# Reading a nanobody interface with a universal stress protein

The target is an archaeal universal stress protein. The site is a mostly helical surface, where hydrophobic side chains lie among acidic and polar ones, with loops at its edges.

Target sequence: MKILLGVGGSDHSRRALEETADRVRETGDELTVAIFRSEAVEAPLTDIEADVDEVLETHDVTAEVTRVSGHPGGELVTLADQEGYDRLVIGGGTRSPLGKIQLGSVAEFVVLNAETPVTLIR

Starting nanobody: DVQLVESGGGLVQPGGSLRLSCAYSGSGFIIFRMDWYRQAPGKERELVAGIELGLLGAADSTNYADSVKGRFTISRDSAKNTVYLQMNSLKPEDTAVYYCNAKTFGRYRFYDYWGQGTQVTVSS

Here is the predicted structure of the unmutated complex.
Amino acid sequence: MKILLGVGGSDHSRRALEETADRVRETGDELTVAIFRSEAVEAPLTDIEADVDEVLETHDVTAEVTRVSGHPGGELVTLADQEGYDRLVIGGGTRSPLGKIQLGSVAEFVVLNAETPVTLIR
Amino acid sequence: DVQLVESGGGLVQPGGSLRLSCAYSGSGFIIFRMDWYRQAPGKERELVAGIELGLLGAADSTNYADSVKGRFTISRDSAKNTVYLQMNSLKPEDTAVYYCNAKTFGRYRFYDYWGQGTQVTVSS
Repeated sequence: MKILLGVGGSDHSRRALEETADRVRETGDELTVAIFRSEAVEAPLTDIEADVDEVLETHDVTAEVTRVSGHPGGELVTLADQEGYDRLVIGGGTRSPLGKIQLGSVAEFVVLNAETPVTLIR
Repeated sequence: DVQLVESGGGLVQPGGSLRLSCAYSGSGFIIFRMDWYRQAPGKERELVAGIELGLLGAADSTNYADSVKGRFTISRDSAKNTVYLQMNSLKPEDTAVYYCNAKTFGRYRFYDYWGQGTQVTVSS
């Protein structure tokens, strides 16, 4: 499979990265990691990229790492749908105290707009 | 297509208040952000306030131009498909035509839709 993973630097993004890296190592799927800046995370793209590289190295996974600029949700949707990815993976979707699923803004945008199957990692 | 209708403009004395409304309608699209812009005579159109809409449970996110922080508040009523700009402590320099803007995404492109504008005049 050809997998696109969006990473914005949150704890949920790191969890999604680690889980996806482990799965790709087991399956041999092709992975691309798209790094974006989120308004909720102040870390620069270079720091986020360094964290991605560390996780990929630790999990012994080779992946293309690319930066996206502009609106993160729109760029992820465009990349996934137009570059022929089989799955778009993104961190997000926390459970509220009342048990409801809450999505981050990027995850929300992707779910509403992507034609590519979307996996949310909580 | 998106249709935007502004209302609530008018003449007000300095220190006064106005609330602008922007009702939006249309089908086949998702609006993810609404902005208020203004344009004074002889000046370029400038962003005043924006709201990024939480559609499936995310919180709305707002931002303001420095010149209006603390005086203006953007908000929405999703049941009425309306975005508001509450303008308090109005000054003569707030005099402008105020435009509502909606941002949509479709066919892998971003689109801007504009209302026709509403005049705000702050004068003694």

Nothing here is measured in the lab: all structures and outcomes are computational predictions. Numbering runs sequentially along each chain, without an antibody scheme. Mutations are always in the nanobody, and each variant is compared with the parent sequence, the best design so far.

## The rim of the site

Problem: A58 in CDR2 hydrogen-bonds through its backbone to target E108. What does A58->K do?

Solution: The variant scores level with the parent. The lysine lies against target S105 and E108 without forming a salt bridge, and F110 reaches target F109. Hydrogen bonds from E52, G57 and residue 58 disappear, so gains and losses may cancel.

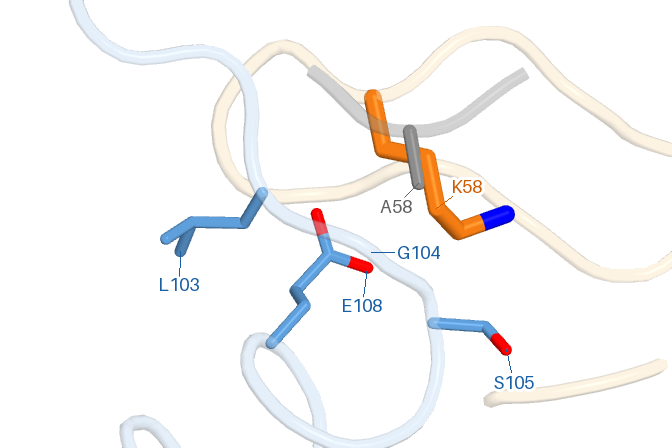
A58->K near target L103, S105 and E108, with the old side chain gray, the new one orange and target residues blue. The close-ups each come from a single predicted structure, whose polar contacts are dashed; the text counts only contacts that most of the models share.

Problem: I30 in CDR1 has no lasting contact with the target. How does I30->F fare?

Solution: Predicted affinity hardly moves. The ring meets target F109, L112 and N113, but hydrogen bonds from E52, G57 and A58 are lost, perhaps offsetting the added contact.

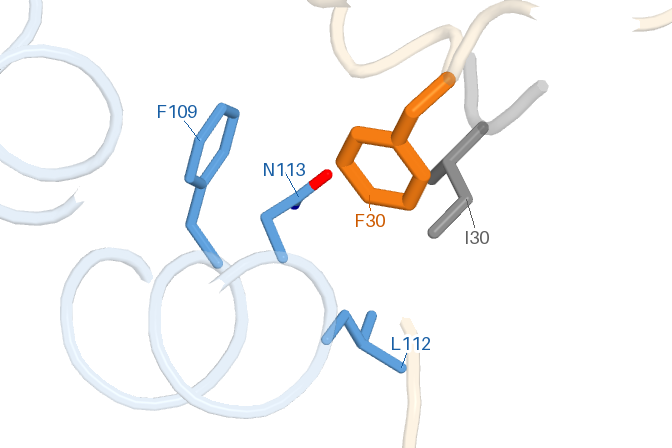
I30->F with target F109, L112 and N113.

## The aromatic contacts and their neighbors

Problem: Y108 in CDR3 covers target V77, T78, D81 and Q82 and hydrogen-bonds to D81. What follows from Y108->K?

Solution: The modelled interface deteriorates sharply, and the nanobody can no longer be placed reliably. Although lysine could pair with an aspartate, it probably cannot replace a broad ring lying across the helix.

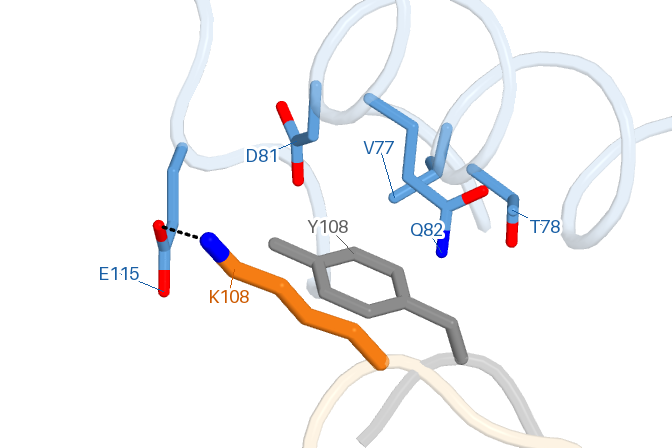
Y108->K with target V77, T78, D81, Q82 and E115.

Problem: E52 in CDR2 hydrogen-bonds to target H71. Does E52->N make a difference?

Solution: The variant scores about the same. Asparagine bonds to target E39 instead, suggesting that the link to H71 is dispensable.

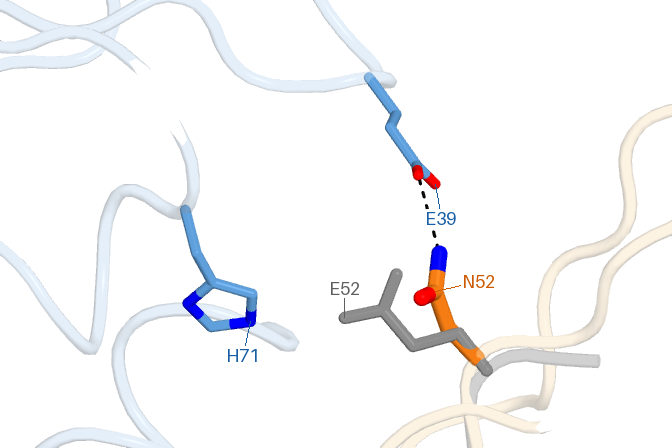
E52->N with target E39 and H71.

Problem: F32 in CDR1 touches target H71 and F109, while F105 in CDR3 rests against target G74, V77, F109 and N113. What happens with F32->Y + F105->L?

Solution: This pair scores far below the parent and yields no dependable binding geometry. An added hydroxyl or a lost ring could disturb the packing around target F109, but this variant cannot separate them.

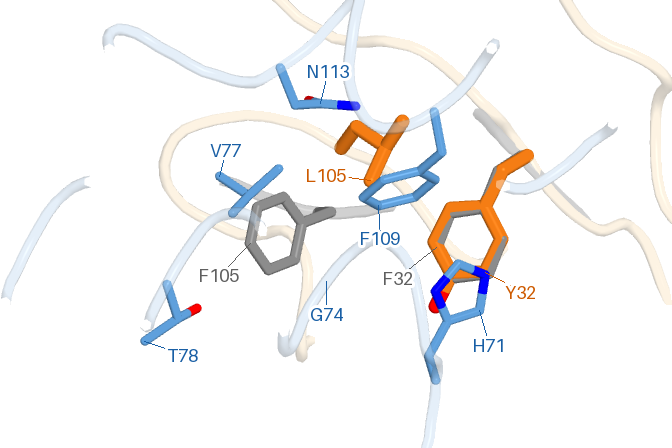
F32->Y + F105->L overlaid on the parent's pose, with target H71, G74, V77, T78, F109 and N113.

Problem: F110 in CDR3 sits against target H71 and G74. What is the effect of F110->W?

Solution: It is expected to reduce affinity greatly, and the docking becomes uncertain. Glycine lets a ring come close to the target helix, and that fit may be specific to phenylalanine's shape.

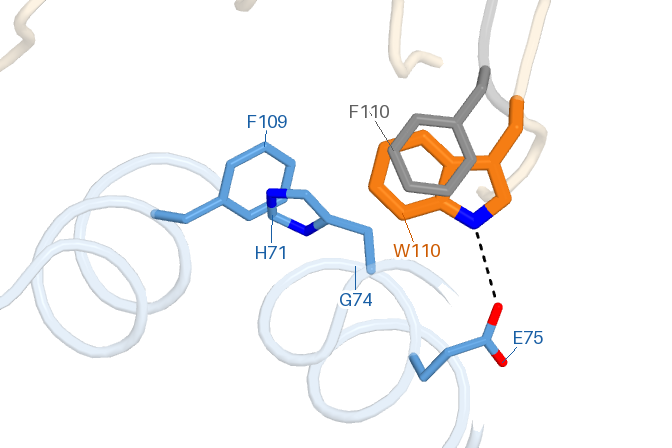
F110->W with target H71, G74, E75 and F109.

Problem: G57 in CDR2 makes a backbone hydrogen bond to target E108. How does G57->F compare?

Solution: The modelled interface is essentially as good as before. The bond survives, the ring touches target L103, and F110 reaches target F109. The contacts do not explain why these additions bring no gain.

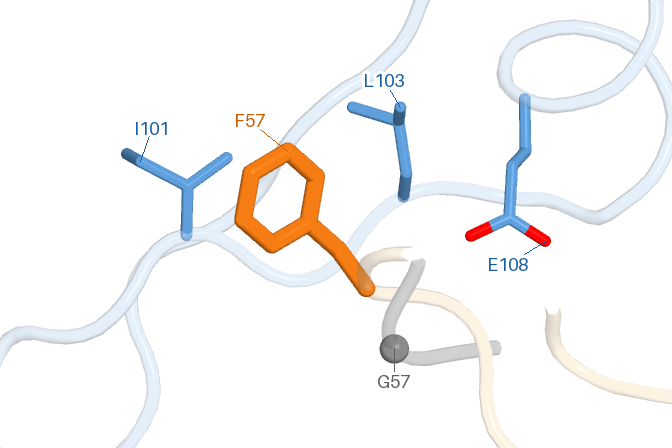
G57->F with target I101, L103 and E108.

Problem: L55 in CDR2 touches target L112 and bonds through its backbone to target E108, while F110 meets target H71 and G74. What comes of L55->M + F110->L?

Solution: The variant falls far below the parent, with no trustworthy placement. Leucine, like tryptophan, may fit poorly at position 110, though the methionine could also be responsible.

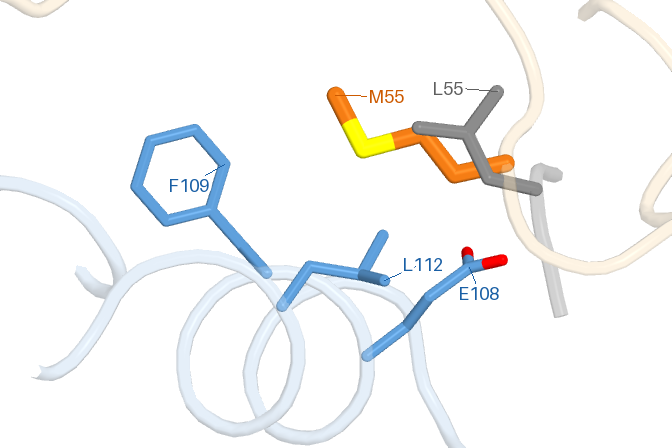
The L55->M mutation with target E108, F109 and L112.

## Around target N113

Problem: The parent is still the starting design, with I30 making no stable target contact. What does I30->T do?

Solution: The modelled interface improves, and this variant becomes the parent sequence. Threonine hydrogen-bonds to target N113 and L55 gains contact with target F109, while E52 loses its bond to target H71. A small polar partner seems to suit the asparagine's amide better than isoleucine or phenylalanine does.

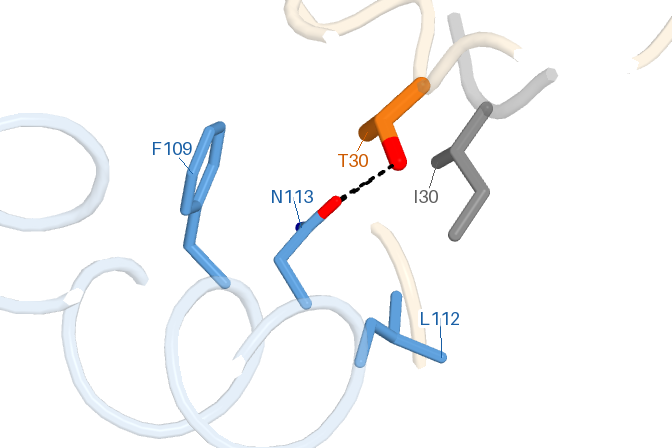
I30->T with target F109, L112 and N113.

Problem: F105 contacts target G74, V77, F109 and N113. How does F105->L fare on its own?

Solution: Predicted affinity drops steeply, and no convincing complex emerges. Leucine is hydrophobic too, so the ring's size and flat face probably matter. This mutation could account for the earlier result with F32->Y, whose own effect remains unknown.

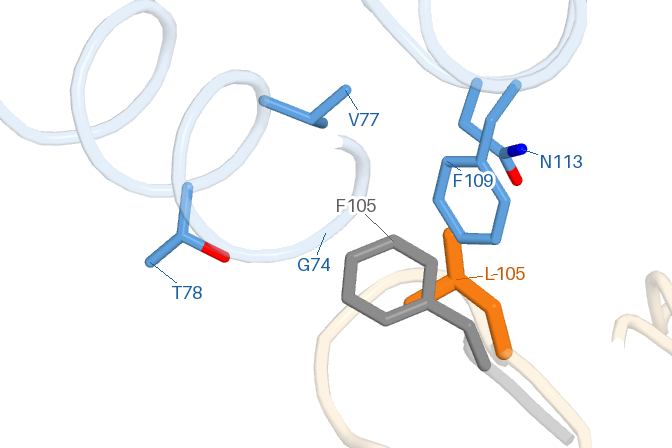
F105->L overlaid on the parent's pose, with target G74, V77, T78, F109 and N113.

## CDR2 and target E108

Problem: L56 lies against target E108 and L112, with a backbone hydrogen bond to E108. What follows from L56->E?

Solution: The variant scores far below the parent, and its position on the target is unresolved. A carboxylate here would probably repel target E108 and give up hydrophobic contact with target L112.

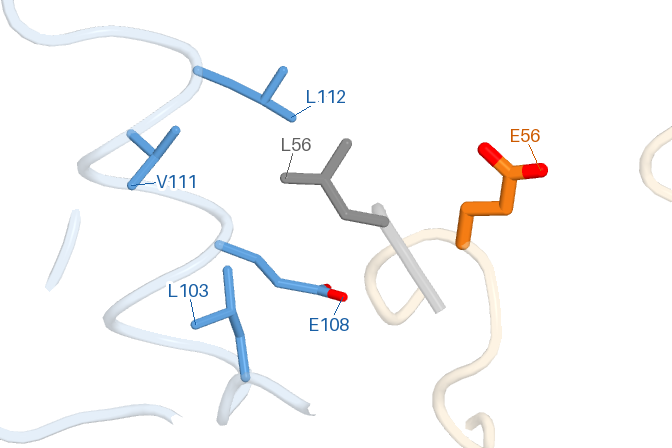
L56->E overlaid on the parent's pose, with target L103, E108, V111 and L112.

Problem: G54 only grazes target E108. What happens with G54->R?

Solution: The mutation is expected to enhance affinity and joins T30 in the parent sequence. Arginine forms a salt bridge with target E108, lies along that residue and S105, and hydrogen-bonds to the backbone of target L103. Its reach and charge apparently outweigh the loss of backbone bonds from L56 and G57 and of L55's contact with target F109.

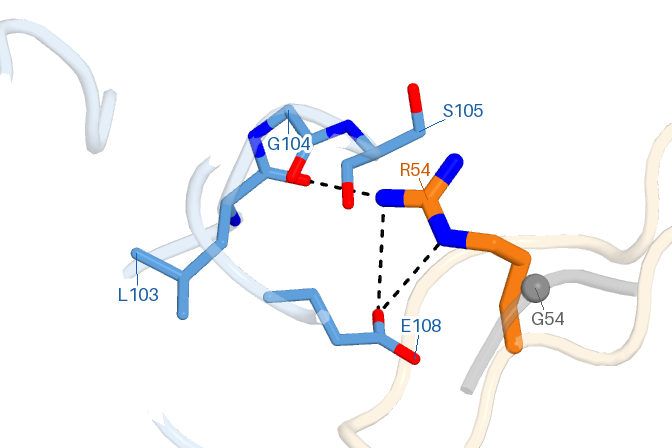
G54->R with target L103, G104, S105 and E108.

Problem: F32 touches target H71 and F109, and R54 engages target L103, S105 and E108. How does F32->M + R54->H compare?

Solution: The modelled interface deteriorates markedly. Methionine keeps the same partners, histidine touches target S105 and hydrogen-bonds to E108, and L56 regains its backbone bond. However, the salt bridge and the bond to target L103 are gone. That is a plausible cause, though losing the ring at position 32 may contribute.

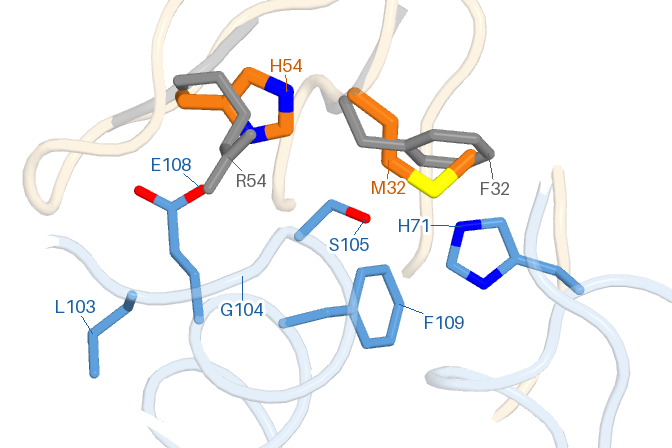
F32->M + R54->H with target H71, L103, G104, S105, E108 and F109.

Problem: M34 in CDR1 has no persistent target contact, while L55 touches target L112 and bonds through its backbone to target E108. What is the effect of M34->I + L55->Y?

Solution: The variant scores above the parent, and both mutations are carried forward. Isoleucine stays off the target and tyrosine keeps leucine's partners, so the contacts offer no explanation. The ring might cover target L112 better, or isoleucine might steady the nanobody, but neither can be credited alone.

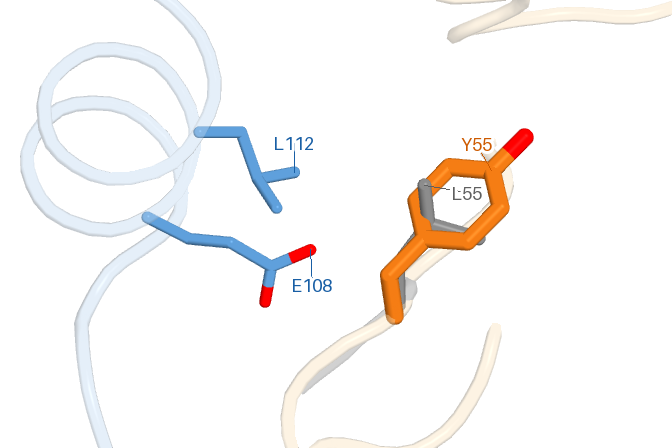
The L55->Y mutation with target E108 and L112.

Problem: R54 holds its salt bridge with target E108 and its bond to target L103, and L56 now rests against target E108, V111 and L112. What comes of R54->Y + L56->T?

Solution: A large reduction in affinity is predicted. Tyrosine touches target S105 and E108 but makes neither of arginine's polar links. Threonine meets target L103 and hydrogen-bonds to E108, leaving V111 and L112 behind. Either the lost charge or the lost hydrophobic contact could be responsible.

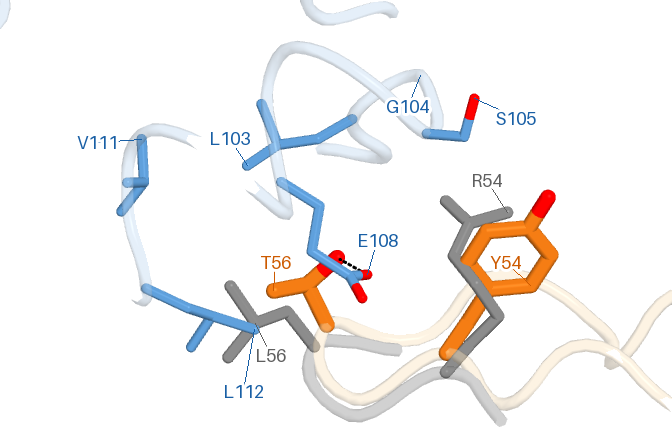
R54->Y + L56->T with target L103, G104, S105, E108, V111 and L112.

Problem: E52 now just brushes target S105, while Y55 touches target L112 and bonds through its backbone to target E108. How does E52->D + Y55->Q fare?

Solution: This variant scores below the parent, which is retained. Aspartate has no stable target contact, and glutamine keeps tyrosine's partners. A polar side chain may cover target L112 less well, but the two effects are not separated.

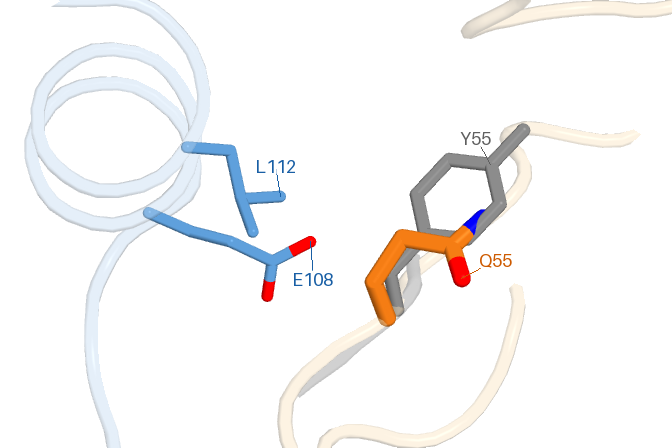
The Y55->Q mutation with target E108 and L112.

## What the target asks of a binder

The best design carries I30->T + M34->I + G54->R + L55->Y. It scores far above the start, and its predicted interface is of moderate confidence.

Final nanobody: DVQLVESGGGLVQPGGSLRLSCAYSGSGFTIFRIDWYRQAPGKERELVAGIELRYLGAADSTNYADSVKGRFTISRDSAKNTVYLQMNSLKPEDTAVYYCNAKTFGRYRFYDYWGQGTQVTVSS

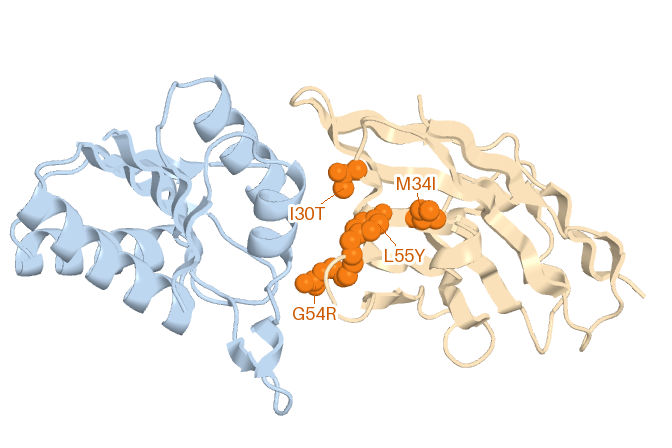
The final complex, with the target pale blue, the nanobody pale orange and side chains that differ from the start as orange spheres.

The predictions favor keeping the CDR3 rings: F105 against target G74, V77, F109 and N113, F110 against target H71 and G74, and Y108 across target V77, T78, D81 and Q82, with hydrogen bonds to target D81 and E115. In CDR1, they favor a small hydrogen-bonding residue at position 30 for target N113. F32 is best left against target H71 and F109, although it is never changed alone.

In CDR2, the predictions favor arginine at position 54, pairing with target E108 and reaching the backbone of target L103. Beside it, Y55 and L56 supply hydrophobic cover for target L112, with L56 also meeting target V111. The evidence for Y55 is shared with I34.

The predictions disfavor an acid at position 56, lysine at 108, leucine at 105 and tryptophan at 110. Extra bulk at positions 30, 57 and 58 adds contacts without a computed benefit.